# A minibinder against a Rickettsiales DNA starvation/stationary phase protection protein

The target is a DNA starvation/stationary phase protection protein from Rickettsiales, a member of the ferritin-like Dps family. Its binding site is a mostly helical surface bordered by loops.

Target sequence: MGNNISINKEDLNKNYNVLLKLLASEYVLYLNTLSAHWNITGSSFASIHVLLEKQYESIKNIIDDTAERIRILGYKVPVSNSKYLHDAEINNISESLNFIDTVKSLCKSYEDIINLLRQSIKEIEKTDDFGTEDLLVSTLKEHEKSLWMLDSHLQKSA

Starting binder: NLDIYLTKEEIEDLQKYIVSIFNEIQKLKAELKAMPDPGSKEAKEIEKTIEELYESLAYNLHILFAAQANQ

The starting design was a 71-residue minibinder. Its helix 1 ran past target Leu31, Leu34, Trp38 and Asn92, while helix 2 stretched from target Ser82, Leu85 and His86 to Tyr27, Tyr30, Lys60 and Ile63. All structures and binding effects here were inferred by computation, and none was measured. Each step modified the current lead, the best design up to that point, and was compared with it. Replacements always refer to the binder.

## The two-helix binding face

In terms of predicted binding, Phe22→Leu + Tyr54→Glu + Phe65→Tyr was a long step backward from the starting design. Binder Phe22 had rested on target Leu31 and Asn92, Tyr54 on target Ser82, Leu85 and His86, and Phe65 on target Tyr27, Tyr30, Lys60 and Ile63. With all three rings changed, the variant could not be placed reliably, and no single replacement could be blamed.

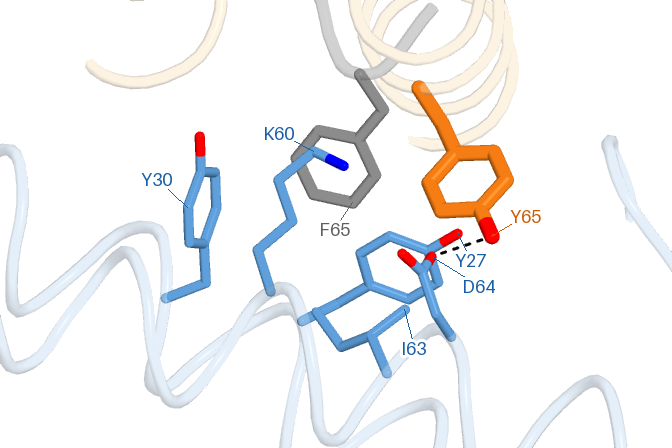
Phe65→Tyr near target Tyr27, Tyr30, Lys60, Ile63 and Asp64, with the old side chain in gray, the new one in orange and target residues in blue. Each close-up shows one of several predicted models, with close polar atoms joined by dashes; the text counts only contacts that most of the models share.

Incorporating Glu12→Leu + Val19→Leu + Leu64→Tyr was expected to reduce affinity sharply. Binder Glu12 had lain against target Trp38, Val19 had met target Leu34 and Ser35, and Leu64 had only grazed target Tyr30. The extra bulk at 19 or 64 may have crowded the interface, but no dependable binding geometry emerged to show it.

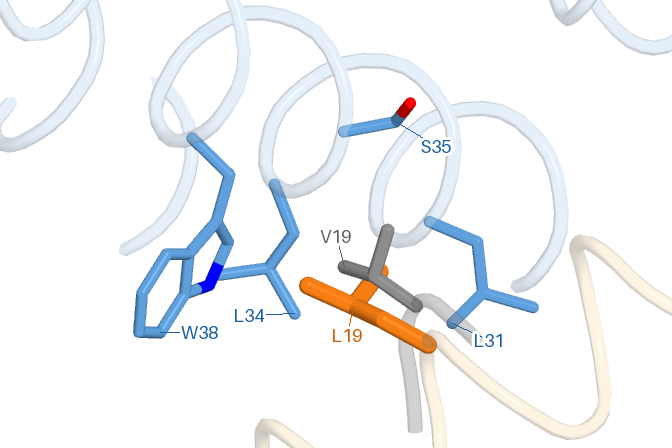
Val19→Leu near target Leu31, Leu34, Ser35 and Trp38.

For Gln15→Gly + Gln26→Phe + Tyr54→Asp, the computed consequence was much worse binding. Binder Gln15 had covered target Leu34 and Trp38, with hydrogen bonds to Trp38 and Tyr56, and Gln26 had touched target Asn92. Glycine removes a side chain and tends to weaken a helix, while aspartate offers little of tyrosine's surface. These remained only possible causes, since the modelled placement was again uncertain.

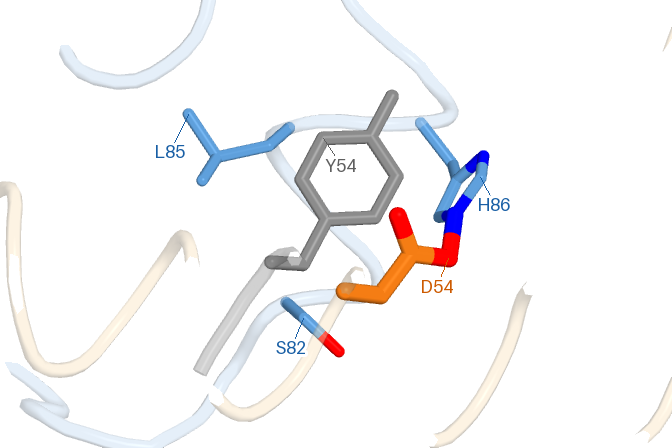
Tyr54→Asp near target Ser82, Leu85 and His86.

## The patch around target Tyr30 and Lys60

In this binder, Leu64→Phe greatly reduced predicted binding. The new ring sat against target Tyr30, which leucine had only brushed. Binder Gln15 traded its hydrogen bonds with target Trp38 and Tyr56 for one with Tyr30, and binder Glu12 left Trp38. The contacts did not explain so large a loss, though a rigid ring may have been awkward here.

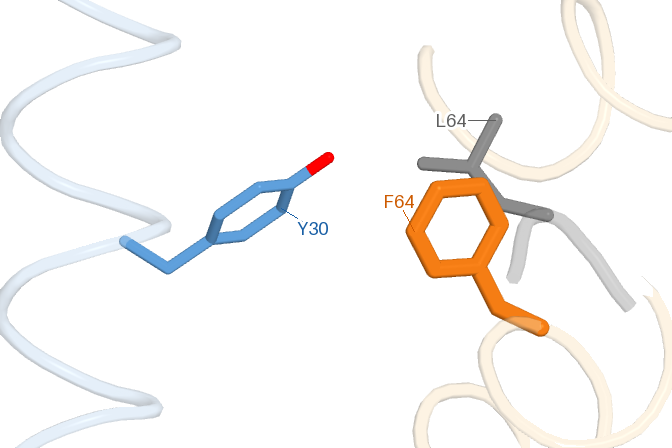
Leu64→Phe beside target Tyr30.

In the Gln15→Ile + Glu51→Ser + Phe65→Tyr variant, the modelled bond with the target was far weaker than in the starting design. Binder Tyr65 kept the old ring contacts and added hydrogen bonds to target Lys60 and Asp64. However, Ile15 could not reproduce glutamine's hydrogen bonds, Ser51 lost the one to target His86, and the binder shifted on the site. New polar contacts at one position evidently did not rescue the combination.

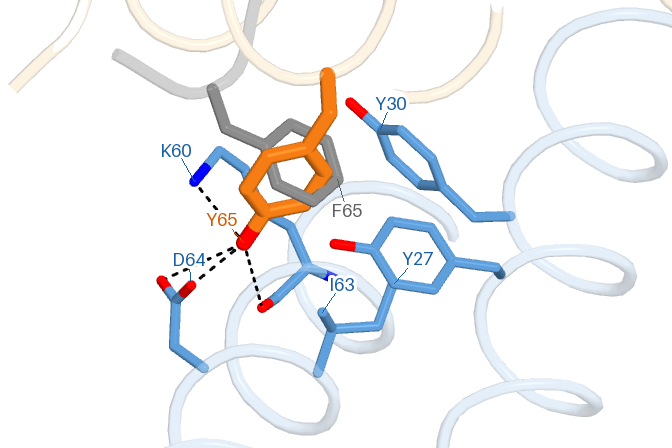
Phe65→Tyr among target Tyr27, Tyr30, Lys60, Ile63 and Asp64.

When Gln68→Leu was introduced, the prediction was tighter binding, and this variant became the current lead. Both side chains lay against target Lys60, whose hydrocarbon stem plausibly suited leucine better than a polar amide. Binder Ile18 and Val19 also reached target Leu31. Binder Gln15 switched partners just as it had with Leu64→Phe, so that switch alone accounted for neither outcome.

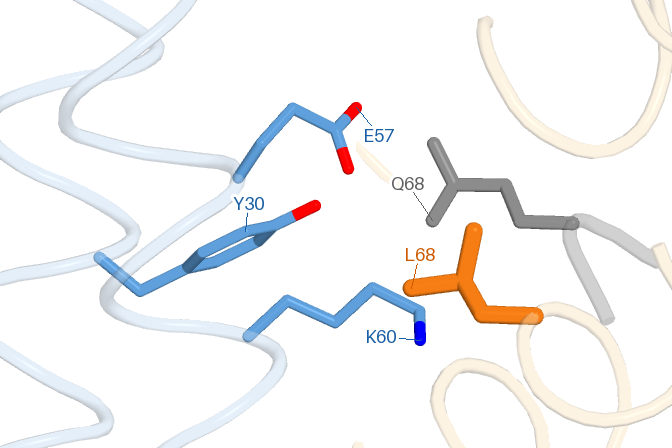
Gln68→Leu near target Tyr30, Glu57 and Lys60.

## The middle of the site and its flanking loops

In terms of predicted binding, Phe22→His was neither a gain nor a loss, and the current lead stayed. Histidine kept the contacts with target Val28, Leu31 and Asn92 and lost the one with Asn91. This partly polar spot apparently tolerated a smaller, more polar ring.

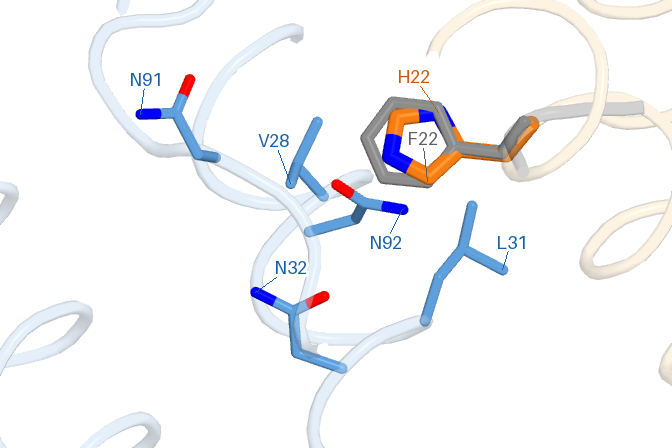
Phe22→His near target Val28, Leu31, Asn32, Asn91 and Asn92.

Incorporating Leu2→Asp + Ile18→Leu + Glu55→Asp was computed to boost affinity, and all three were carried forward. Binder Asp55 formed a hydrogen bond with target Ser82, which the longer glutamate had hardly reached. Binder Leu18 touched target Leu31 more lightly than isoleucine had, and position 2 had no lasting target contact in either form. The hydrogen bond was an attractive explanation, but no variant isolated it.

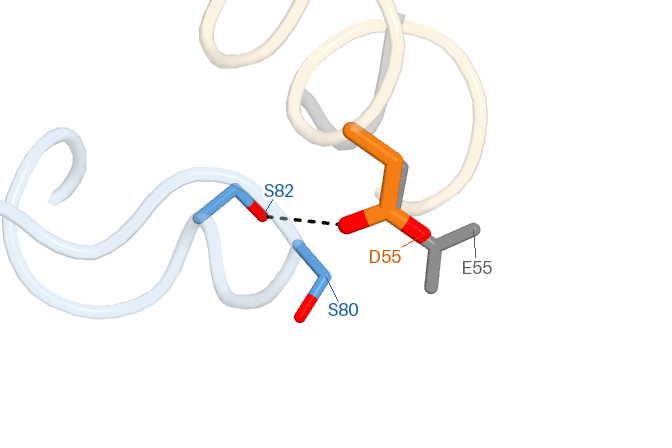
Glu55→Asp near target Ser80 and Ser82.

With Tyr59→Met + His62→Trp + Phe65→Trp, modelled binding worsened. Binder position 59 still only skimmed target Val79, and Trp62 leaned on Val79 as histidine had. Binder Trp65 kept phenylalanine's partners and added a hydrogen bond to target Asp64. The contacts showed no clear cause, although the bulky indoles may have been hard to accommodate.

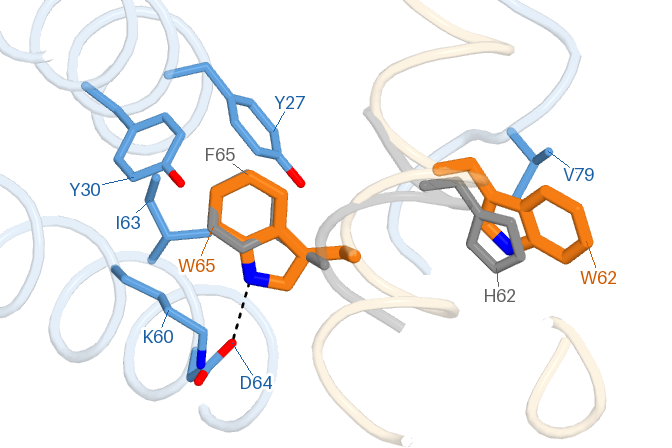
Phe65→Trp and His62→Trp with target Tyr27, Tyr30, Lys60, Ile63, Asp64 and Val79.

In this binder, Leu18→Met + Val19→Thr + Tyr54→Gln cut predicted binding severely. Binder Met18 remained marginal at target Leu31, and Thr19 gave up valine's contacts with target Leu31 and Trp38 for Ser35. Binder Gln54 hydrogen-bonded to target His86 but no longer covered Leu85. Losing nonpolar contact on both helices probably outweighed the polar gains.

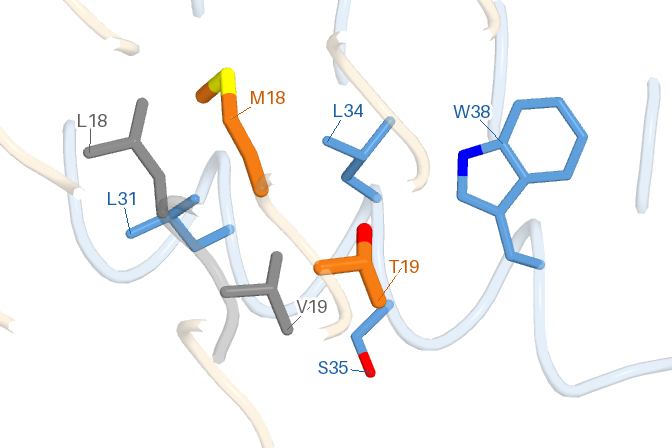
Val19→Thr and Leu18→Met near target Leu31, Leu34, Ser35 and Trp38.

In the Phe22→Leu + Met35→Ile + Tyr59→Glu variant, the computed bond with the target was stronger, making it the current lead. Binder Leu22 held target Val28 and Leu31 and exchanged Asn91 and Asn92 for Ile90, which binder Ile25 and Gln26 also reached. Binder Leu18 settled onto target Leu31, while position 35 had no stable target contact and 59 stayed at the fringe of target Val79. A more continuous hydrophobic patch may have helped, though the credit belonged to the set. Phe22→Leu had also appeared in the first step, so it was not harmful in every setting.

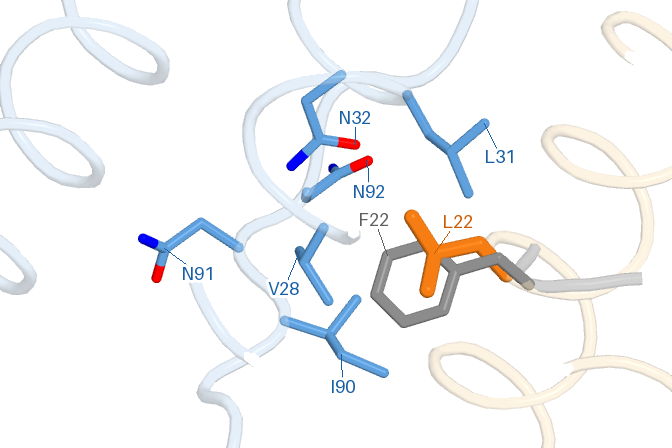
Phe22→Leu near target Val28, Leu31, Asn32, Ile90, Asn91 and Asn92.

When Tyr54→Glu was introduced alone, the prediction was looser binding. Glutamate touched and hydrogen-bonded to target His86 but lost Leu85, and binder Ile25 came away from target Ile90. A new hydrogen bond from binder Lys29 to the backbone of target His86 did not compensate. The broad tyrosine ring seemed more valuable here than a polar link.

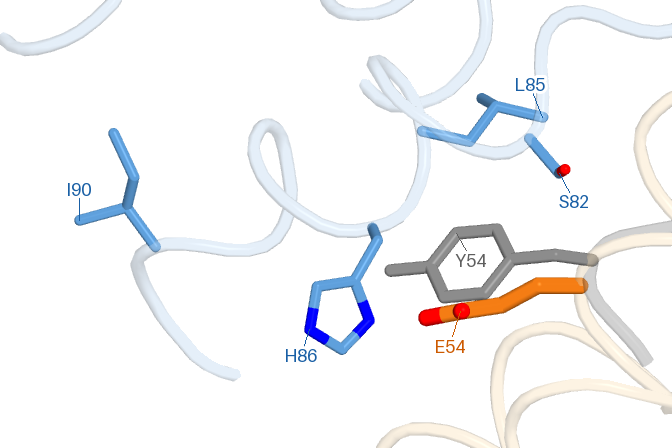
Tyr54→Glu near target Ser82, Leu85, His86 and Ile90.

In terms of predicted binding, Lys16→Pro + Tyr54→Val + Phe65→Tyr was a major setback. Binder Pro16 still met target Trp38, but proline lacks the backbone NH that a helix needs. Binder Val54 touched target Ser82, Leu85 and His86 with a smaller side chain, and Tyr65 lost target Tyr30 and Lys60 while gaining Asp64. Any of the three could have contributed.

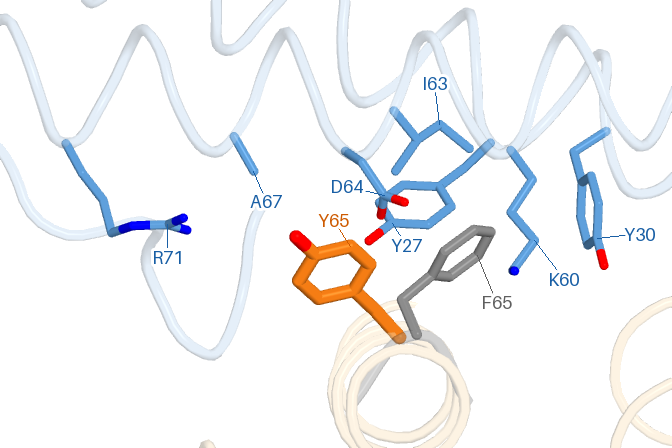
Phe65→Tyr near target Tyr27, Tyr30, Lys60, Ile63, Asp64, Ala67 and Arg71.

## The leucine contacts and the binder's margins

Incorporating Leu22→Ala + Leu57→His + Leu68→Tyr was expected to lower affinity greatly. Binder Leu22 had covered target Val28, Leu31 and Ile90, Leu57 had met target Leu85, and Leu68 target Lys60. Shrinking one leucine and exchanging the others for polar rings plausibly disturbed packing across the site, but the variant had no trustworthy bound position to confirm this.

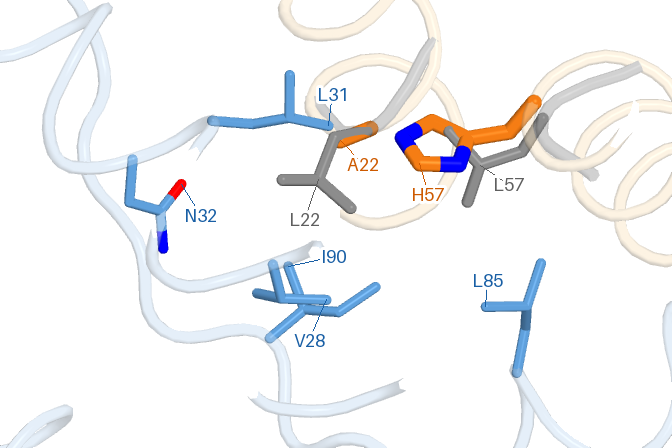
Leu22→Ala and Leu57→His, with the variant overlaid on the earlier design's pose, near target Val28, Leu31, Asn32, Leu85 and Ile90.

For Leu68→Trp, the modelled consequence was poorer binding. The indole kept target Lys60 and added Tyr30, but binder Leu22, Ile25 and Gln26 all lost target Ile90. Bulk at this end of the interface may have eased the binder away from the loop at the other.

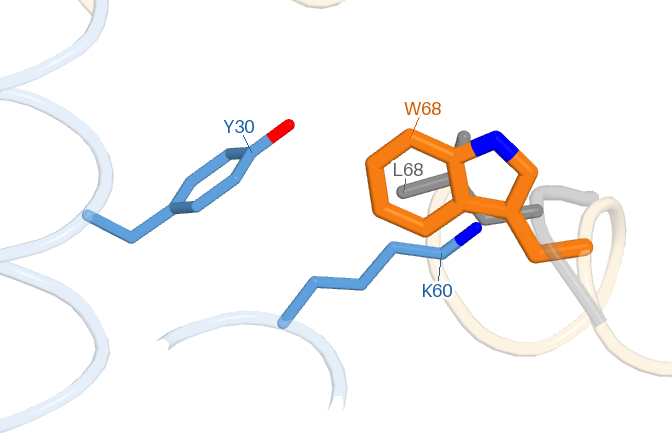
Leu68→Trp beside target Tyr30 and Lys60.

In this binder, Asn1→Ser left predicted binding essentially unaltered and was not kept. Neither terminal residue made a persistent contact with the target, consistent with the neutral result.

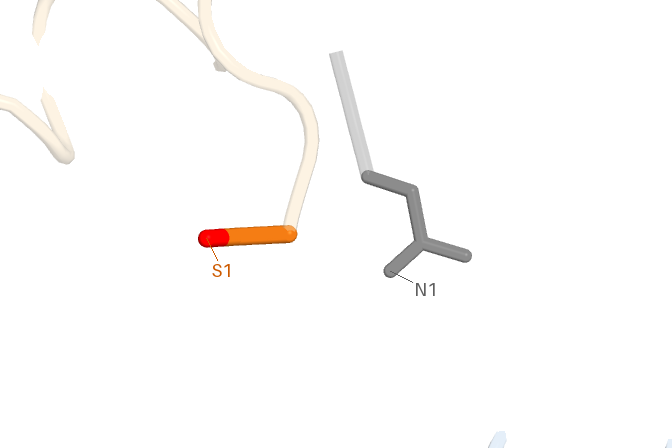
Asn1→Ser, with no target residue close enough to be drawn.

In the Gln26→Glu + Tyr54→Ile + Leu64→Tyr variant, the computed bond with the target was much weaker than in the current lead. Binder Glu26 moved from target Ile90 to Asn92 and Ile93, and Ile54 touched target Ser82, Leu85 and His86. Binder Tyr64 lay against target Tyr30 and hydrogen-bonded to it, while binder Gln15 lost its own bond to that residue. Binder Leu22 also left target Val28, and Phe65 left target Lys60. The result echoed Leu64→Phe, although the replacements could not be separated.

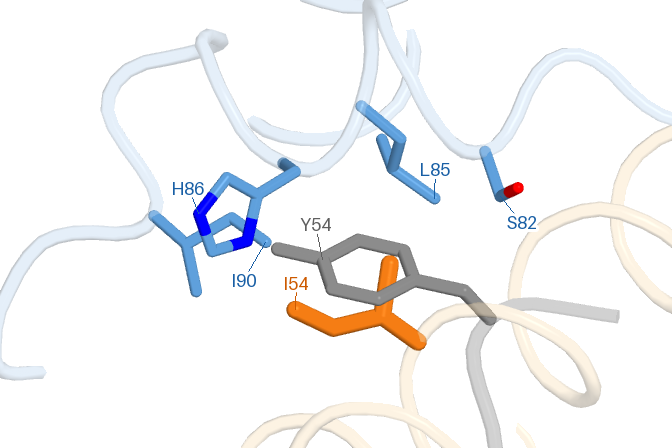
Tyr54→Ile near target Ser82, Leu85, His86 and Ile90.

## What the target wants from a binder

The best design carried Leu2→Asp + Ile18→Leu + Phe22→Leu + Met35→Ile + Glu55→Asp + Tyr59→Glu + Gln68→Leu. It was predicted to bind far better than the starting design, with a confidently modelled interface.

Final binder: NDDIYLTKEEIEDLQKYLVSILNEIQKLKAELKAIPDPGSKEAKEIEKTIEELYDSLAENLHILFAALANQ

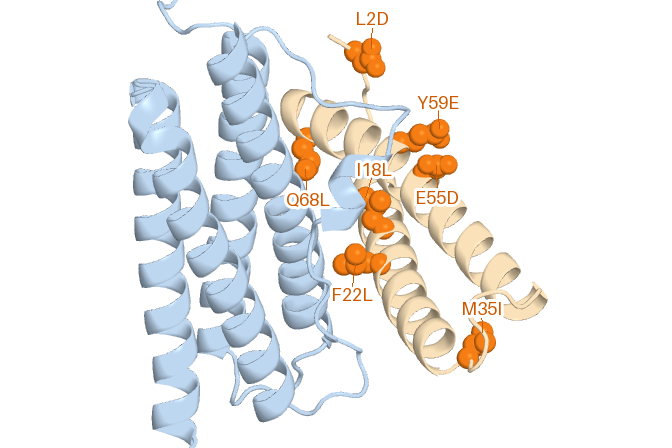
The whole final complex, with the target in pale blue, the binder in pale orange and the side chains that differ from the start as orange spheres.

On helix 1, the predictions favored mid-sized nonpolar side chains at binder positions 18, 19, 22 and 25, together covering target Val28, Leu31, Trp38 and Ile90, although histidine had matched phenylalanine at 22. Binder Gln15 supplied a hydrogen bond to target Tyr30, Lys16 rested on target Trp38, and Gln26 on target Ile90.

On helix 2, they favored Tyr54 over target Leu85 and His86, Leu57 and Leu61 against target Leu85, and Asp55 hydrogen-bonded to target Ser82. Binder Phe65 spanned target Tyr27, Tyr30, Lys60 and Ile63, with Leu68 along Lys60. Every variant that replaced binder Tyr54 or Phe65 was predicted to bind worse, though Phe65 was never changed alone.

The clearest computed warnings, each from a single replacement, were against phenylalanine at binder position 64, tryptophan at 68 and glutamate at 54. Glycine or proline within helix 1 appeared only in unfavorable combinations. Overall, the predictions favored well-fitted nonpolar packing along both helices, and an added hydrogen bond or larger ring often came with a loss of contact elsewhere.